Designing an antibody against a DNA mismatch repair protein

The target is a DNA mismatch repair protein from Agromyces: MHASVLARPREEFPAEVRGLRLVAAAPDVWRVTARDGAVLGHIDRTIVDGSPRYRARRRSPGRTTLVELGEFWNGRDAVDVFR

The starting antibody Fv has a heavy chain (HC) and a light chain (LC), each numbered sequentially: VH: EVKLVESGGGLVQPGGSLTLSCATSGFTFSSYSMYWVRQTPEKRLEWVAYINDNGLLKYYSDAVKGRFTISRDNAKNTLFLQMSRLKSEDTAVYYCARLKDPALGYWGQGTSVTVSS VL: DVVMTQTPLSLPVSLGDQASISCRSSQSVVNSDGNNYLHWYLQKPGQSPKLLIYKASTRLSGVPDRFSGSGSGTDFTLKISRVEAEDLGVYFCSQQVRIYSATFGGGTKLEIK

Computed backbone of the complex, before any changes:
């Protein structure tokens, strides 16, 4: 018997977004860009007991490590960190 | 069954240090944010500290900022609170807690810290 | 800082009475998702706090329907329609608008006359 582990499909970001563009980069991960195309960071979603939690992160200059910007109940609050 | 068991409390003099531990079982610890909440002798509940699942985000109440450090060892399913420069107002029962989304639905039994000369 | 104010501090009742506990917050506890992040806990003697009601009005599974929560914004009420001996203890309201922190009311001790 296999444990069936299915990758979750990429989704559009589940909250209304003004002034920014969010593009699915991976399952539960969205890249946040300004209208001019500049990458501001990423939002990821963790599902715990069927409930989402959102983290906002940005890339450290010159490194691949991400800087944590905050953790939020909903996607709108996570997006607002980039405004 | 979610279990949270605090330990490491005791009697300490002002200015002293103490490290609390919270042993966890019954859930995937590395997937959950964790909290410390304390209850004063007057029975008031006060949030103390928060740490996210990977340990990279930490938040502290103003009362303990700069004196307490929250940490976690995900390999050992253990949460910690390192307390330094303890004051009499830090006297409390200390609980570790986890969300039962969206509220603190899981609490340990607590460990008592008394800061007294 | 969101300050939570509970009244009364002590609530003596007879078994079978209704009980009503008020909780006010210094700021709205409505999150950007439109929900009230206001929760109610009961701490029975010698125990840790236990969650009863979350998001103002939703009972946790296993909590009797004699408990009901209501209110929005800054004013909230917990009602117990028929107090039983197992309901005795200290009730706390709490806000958790931000995931990482909470503030708690000062507590209301429900006790038998």
């Amino acid at each position: 018997m296999h444990a069936s582990v299915l990758a979750r499909p990429r989704e559009e970001f589940p909250a209304e977004v003004r002034g920014l563009r969010l593009v699915a980069a991976a399952p539960d991960v969205w890249r946040v860009t300004a209208r001019d195309g500049a990458v501001l960071g990423h939002i990821d979603r963790t599902i715990v007991d069927g409930s989402p939690r959102y983290r906002a992160r940005r890339r450290s200059p010159g490194r691949t490590t991400l800087v944590e910007l905050g953790e939020f109940w909903n996607g709108r609050d996570a997006v607002d960190v980039f405004r | 069954e979610v279990k949270l068991v605090e330990s490491g409390g005791g009697l300490v003099q002002p200015g002293g240090s103490l490290t609390l531990s919270c042993a966890t079982s019954g859930f995937t610890f590395s997937s959950y944010s964790m909290y410390w909440v304390r209850q004063t002798p007057e029975k008031r509940l006060e949030w103390v500290a928060y740490i996210n699942d990977n340990g990279l985000l930490k938040y502290y109440s103003d009362a303990v900022k700069g004196r307490f450090t929250i940490s976690r060892d995900n390999a050992k399913n253990t949460l910690f609170l390192q307390m330094s420069r303890l004051k009499s107002e830090d006297t409390a029962v200390y609980y570790c807690a986890r969300l039962k989304d969206p509220a603190l639905g899981y609490w340990g039994q607590g460990t008592s810290v008394t800061v007294s000369s | 800082d969101v300050v939570m104010t509970q009244t009364p501090l002590s609530l003596p009742v007879s078994l079978g009475d209704q009980a009503s506990i008020s909780c006010r917050s210094s700021q709205s506890v409505v999150n950007s998702d439109g929900n009230n992040y206001l929760h109610w806990y009961l701490q029975k003697p010698g125990q840790s706090p236990k969650l009863l009601i979350y998001k103002a009005s939703t009972r946790l599974s296993g909590v009797p329907d004699r408990f009901s929560g209501s209110g929005s914004g800054t004013d909230f009420t917990l009602k117990i329609s028929r107090v039983e001996a197992e309901d005795l203890g200290v009730y706390f309201c709490s806000q958790q608008v931000r995931i990482y922190s909470a503030t708690f009311g000062g507590g209301t001790k429900l006790e038998i006359k």

All structures and binding effects described here are predicted by computation, and none is measured.

What happens when LC Asn31, which hydrogen bonds to target Asn74 from CDR-L1, changes to Leu? The mutant draws level in silico with the starting design, which remains the reference, meaning the best design so far. Leucine packs against target Trp73, while LC Ser32 loses its hydrogen bonds to target Arg76 and Asp77. Hydrophobic contact may offset the lost polar bonds.

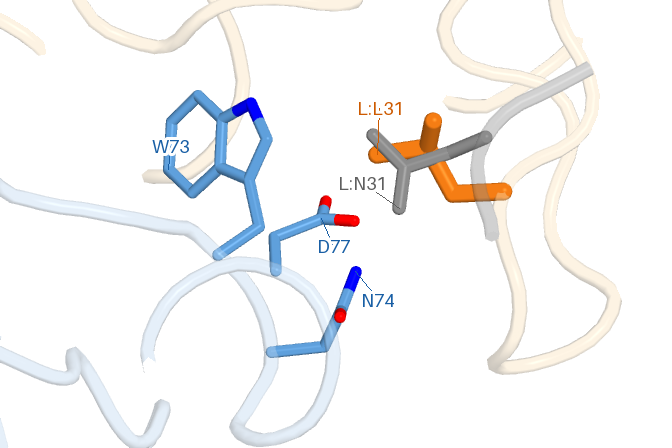
LC Asn31 to Leu beside target Trp73, Asn74 and Asp77, with the old side chain gray, the new one orange and target residues blue. The close-ups each come from a single predicted structure, whose polar contacts are dashed; the description keeps to bonds found in a majority of the models.

How does LC Asn31 to Lys fare together with LC Ile99 to Phe, given that the isoleucine in CDR-L3 rests against target Arg53, Glu71 and Trp73? The pair comes out behind in the prediction. No reliable binding arrangement emerges, so neither mutation can be singled out as the cause.

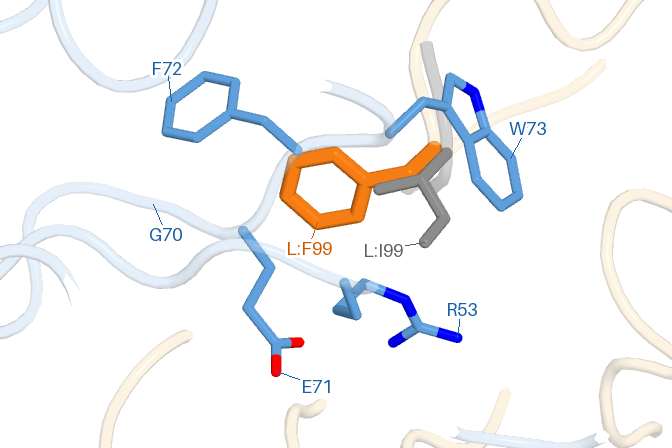
LC Ile99 to Phe near target Arg53, Glu71, Phe72 and Trp73.

HC Tyr32 in CDR-H1 lies against target Val48 and Asp49 and hydrogen bonds to the latter. What does HC Tyr32 to Phe do? The prediction is essentially unchanged, and the reference stays. Phenylalanine keeps only the Val48 contact, and LC Ser32 loses its backbone hydrogen bond with target Arg76. The tyrosine hydroxyl appears dispensable.

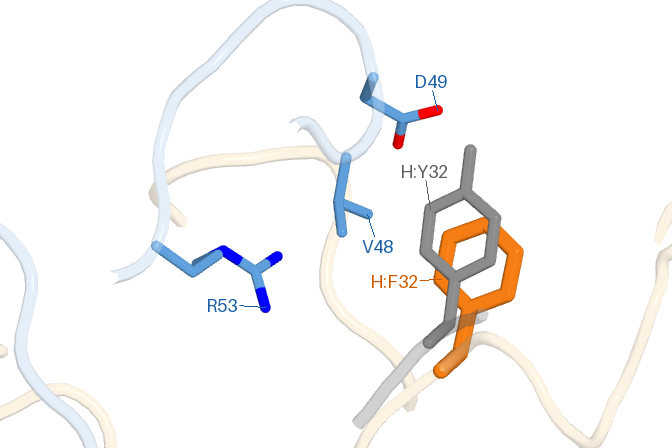
HC Tyr32 to Phe with target Val48, Asp49 and Arg53.

In CDR-H3, HC Asp101 forms a salt bridge with target Arg53. What follows from HC Asp101 to Phe? This mutant matches the reference in silico and is not kept. The ring packs against target Ser51 and Trp73, HC Asp53 takes up a salt bridge with target Arg53, and HC Asn52 engages target Glu71. These gains plausibly cover the loss.

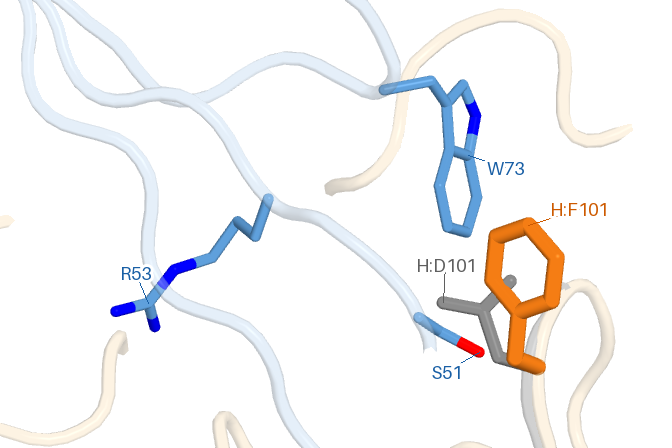
HC Asp101 to Phe with target Ser51, Arg53 and Trp73.

What about LC Ile99 to Gly, which removes the side chain touching target Arg53, Glu71 and Trp73? The mutant underperforms in silico by a wide margin, and the complex can no longer be modelled with confidence. Glycine probably leaves a gap against these target strands and their adjoining loop, and may also make CDR-L3 floppier.

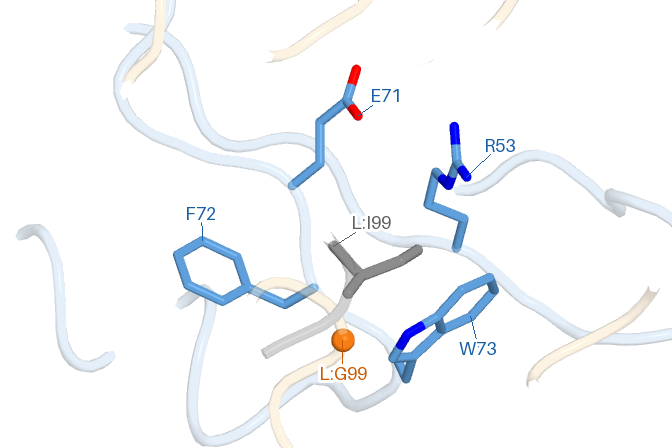
LC Ile99 to Gly with target Arg53, Glu71, Phe72 and Trp73.

Its neighbor LC Tyr100 has no consistent contact with the target. How does LC Tyr100 to His compare? It comes out ahead in the prediction and becomes the reference. Histidine makes no consistent contact either, so the contacts do not explain the gain, though an indirect effect on loop shape is possible.

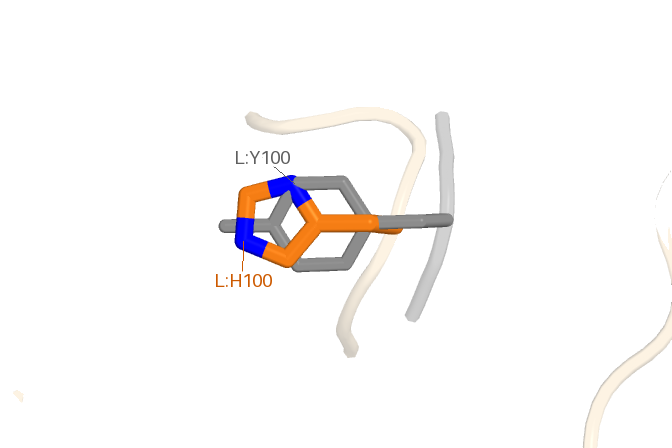
LC Tyr100 to His, with no target residue close enough to be drawn.

In this reference, HC Asp101 hydrogen bonds to target Ser51 as well as pairing with target Arg53. What is the effect of HC Asp101 to Thr? The prediction shows a tie, and aspartate stays. Threonine turns to target Asp49, packing against it and making side-chain and backbone hydrogen bonds, while HC Tyr32 stops packing there. As with phenylalanine, other contacts seem able to replace the salt bridge.

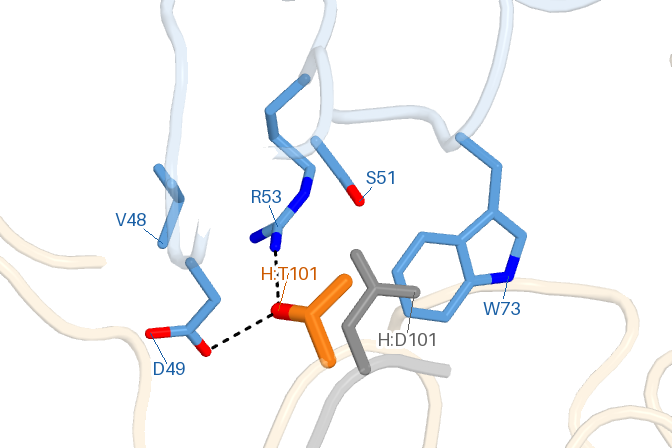
HC Asp101 to Thr with target Asp49, Ser51 and Arg53.

In CDR-H2, HC Asp53 has a salt bridge to target Arg55, and HC Leu56 leans on target Glu68. How do HC Asp53 to His and HC Leu56 to Val do together? They underperform in silico. Valine still reaches Glu68, but histidine only grazes Arg55. Losing the charge pair is a plausible cause, although the smaller valine could contribute.

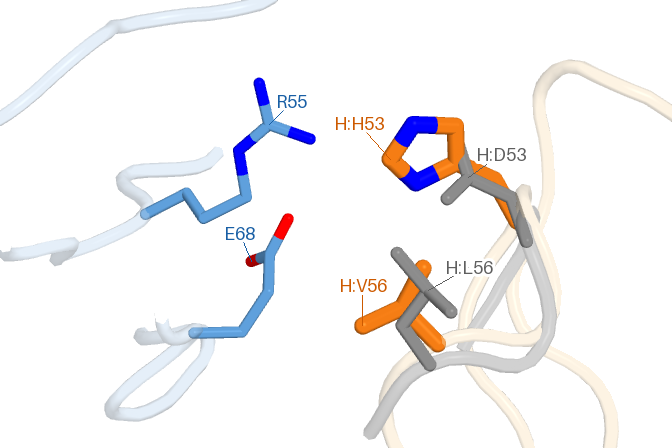
HC Asp53 to His and HC Leu56 to Val with target Arg55 and Glu68.

What if the residue against target Arg53, Glu71 and Trp73 becomes longer and more flexible, through LC Ile99 to Met? The mutant is on a par with the reference in silico and is set aside. Methionine preserves that packing and adds target Phe72, while HC Asn52 loses a hydrogen bond to target Glu68. Taken with glycine, this suggests that the site needs hydrophobic bulk but allows some variety in shape.

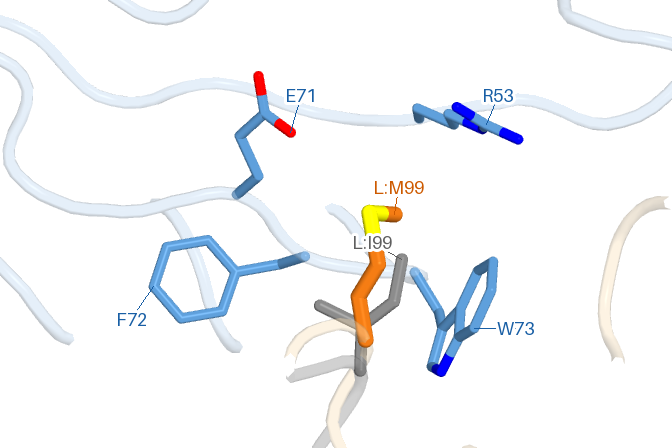
LC Ile99 to Met with target Arg53, Glu71, Phe72 and Trp73.

HC Ser31 brushes target Val48, and LC Asp33 sits against target Asn74. What comes of combining HC Ser31 to Ala with LC Asp33 to Tyr? The prediction puts the mutant behind. Tyrosine still meets Asn74, but alanine has no lasting contact. HC Tyr32 also lets go of target Asp49, and LC Asn31 loses its hydrogen bond to target Asn74. With losses beside both mutations, either could be responsible.

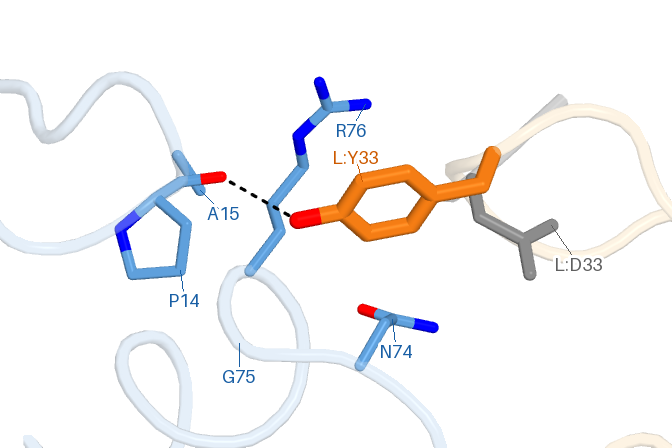
LC Asp33 to Tyr with target Asn74, Gly75 and Arg76.

How does a lone change at that contact with target Asn74, LC Asp33 to Leu, turn out? It underperforms the reference in silico. Leucine maintains the packing and LC Arg98 gains a salt bridge with target Asp77, but LC Asn31 loses its hydrogen bonds to target Asn74 and Asp77. Since tyrosine also came with a disturbed LC Asn31, the small, polar aspartate may help position this loop.

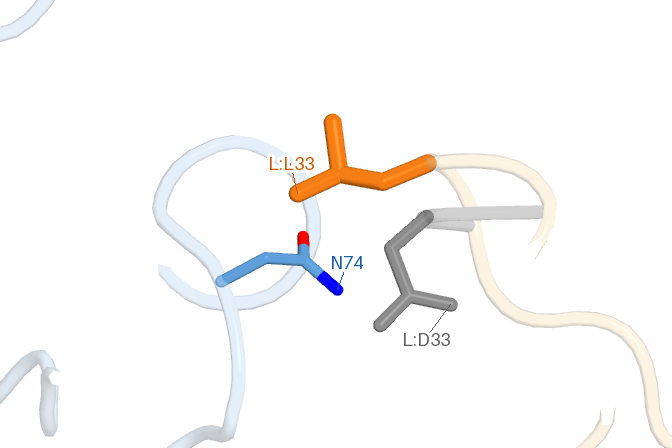
LC Asp33 to Leu beside target Asn74.

LC Asn31 bonds to both target Asn74 and Asp77 in the reference. What does LC Asn31 to Asp change? This mutant comes out behind in the prediction. The bond to Asn74 survives, but the one to Asp77 disappears. Aspartate lacks the amide's hydrogen bond donor and brings negative charge near an acidic helix residue, a likely penalty that the neutral leucine avoided.

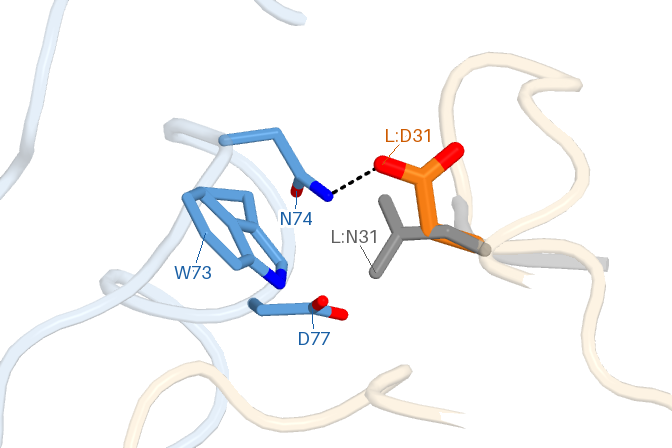
LC Asn31 to Asp with target Trp73, Asn74 and Asp77.

HC Ser33 scarcely reaches target Glu71, while HC Leu57 covers target Gly70 and Glu71. What results from HC Ser33 to Asn plus HC Leu57 to Ile? In silico, the combination underperforms. Asparagine gains a hydrogen bond to Glu71, isoleucine trades its Glu71 contact for target Glu68, and LC Asp33 leaves target Asn74. The new bond may not repay the altered packing, but the two mutations cannot be judged separately.

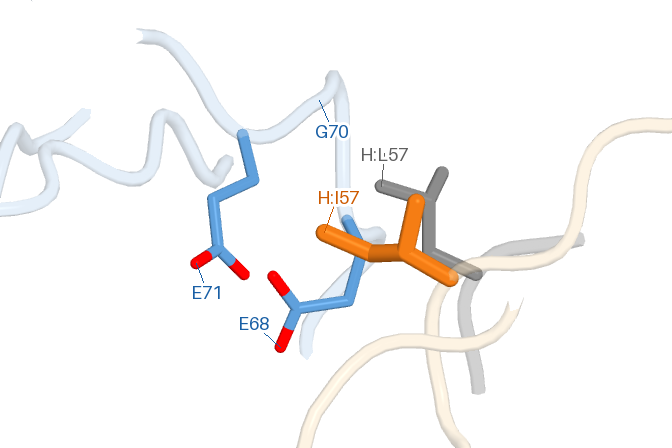
HC Leu57 to Ile with target Glu68, Gly70 and Glu71.

HC Pro102 in CDR-H3 packs against target Trp73. Where does HC Pro102 to Gln lead? It outperforms the reference in silico and is carried forward. Glutamine touches target Ser51 as well as Trp73, HC Asn52 engages target Glu71, and HC Asp53 pairs with target Arg53. Meanwhile, HC Asp101 gives up its bonds to target Ser51 and Arg53, and HC Tyr32 its hydrogen bond to target Asp49. Removing proline's ring frees the backbone, which may let the loop settle into a better fit.

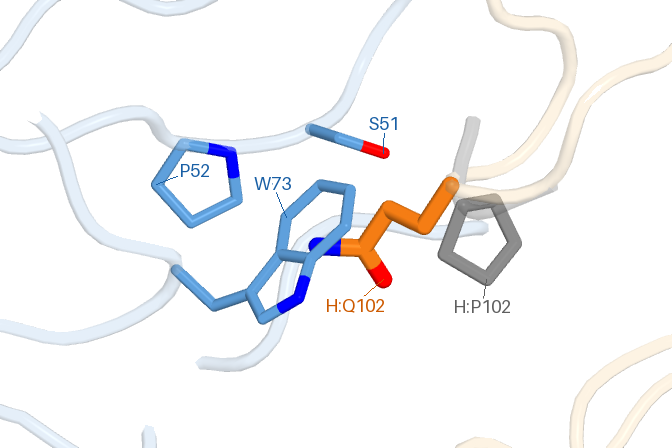
HC Pro102 to Gln with target Ser51, Pro52 and Trp73, the old binder laid onto the new pose.

HC Tyr32 still packs against target Val48 and Asp49, and HC Leu56 against target Glu68. How do HC Tyr32 to Asn and HC Leu56 to Lys perform as a pair? They come out ahead in the prediction, and both are kept. Asparagine only skims Val48, HC Lys100 now packs against target Asp49, and lysine at HC position 56 retains the Glu68 contact. LC Asn31 loses its bond to target Asp77. The smaller asparagine may make room for HC Lys100, and positive charge may suit Glu68, although no salt bridge is seen there. Neither mutation can claim the gain alone.

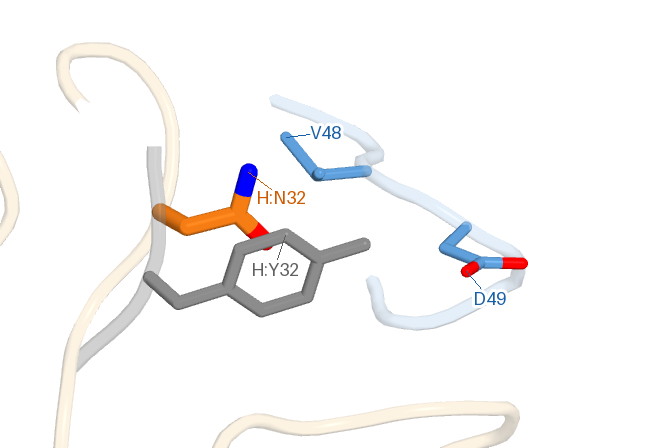
HC Tyr32 to Asn with target Val48 and Asp49.

The best design overall carries LC Tyr100 to His, HC Pro102 to Gln, HC Tyr32 to Asn and HC Leu56 to Lys. It far outperforms the starting design in silico, and its interface is modelled with confidence.

Its sequence is: VH: EVKLVESGGGLVQPGGSLTLSCATSGFTFSSNSMYWVRQTPEKRLEWVAYINDNGKLKYYSDAVKGRFTISRDNAKNTLFLQMSRLKSEDTAVYYCARLKDQALGYWGQGTSVTVSS VL: DVVMTQTPLSLPVSLGDQASISCRSSQSVVNSDGNNYLHWYLQKPGQSPKLLIYKASTRLSGVPDRFSGSGSGTDFTLKISRVEAEDLGVYFCSQQVRIHSATFGGGTKLEIK

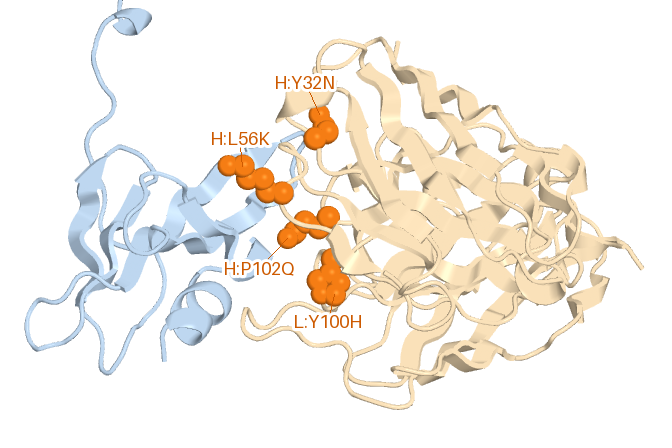
The whole final complex, with the target pale blue, the binder pale orange and the side chains that differ from the start as orange spheres.

What does this target want from a binder? The predictions favor enclosing target Trp73 with LC Tyr37, Gln96 and Ile99 and HC Leu99 and Gln102, backed by backbone hydrogen bonds involving LC Gln96 and Val97. LC position 99 does best with a sizable hydrophobic side chain, isoleucine or methionine. Glutamine is favored over proline at HC position 102, and histidine over tyrosine at LC position 100, away from direct contact.

Around that center, the predictions favor complementary charges and polar partners. HC Arg98 and Lys100 pair with target Asp49, and HC Asp53 with target Arg53 and Arg55. Target Glu68 and Glu71 take hydrogen bonds from HC Tyr50, Asn52 and Asn54, with packing from HC Lys56 and Leu57. Small polar residues at LC positions 31 to 33 suit target Asn74 and Asp77. HC positions 32 and 101 tolerate varied side chains. The changes to avoid, on these predictions, are glycine at LC position 99, negative charge at LC position 31, and bulky hydrophobic replacements for LC Asp33.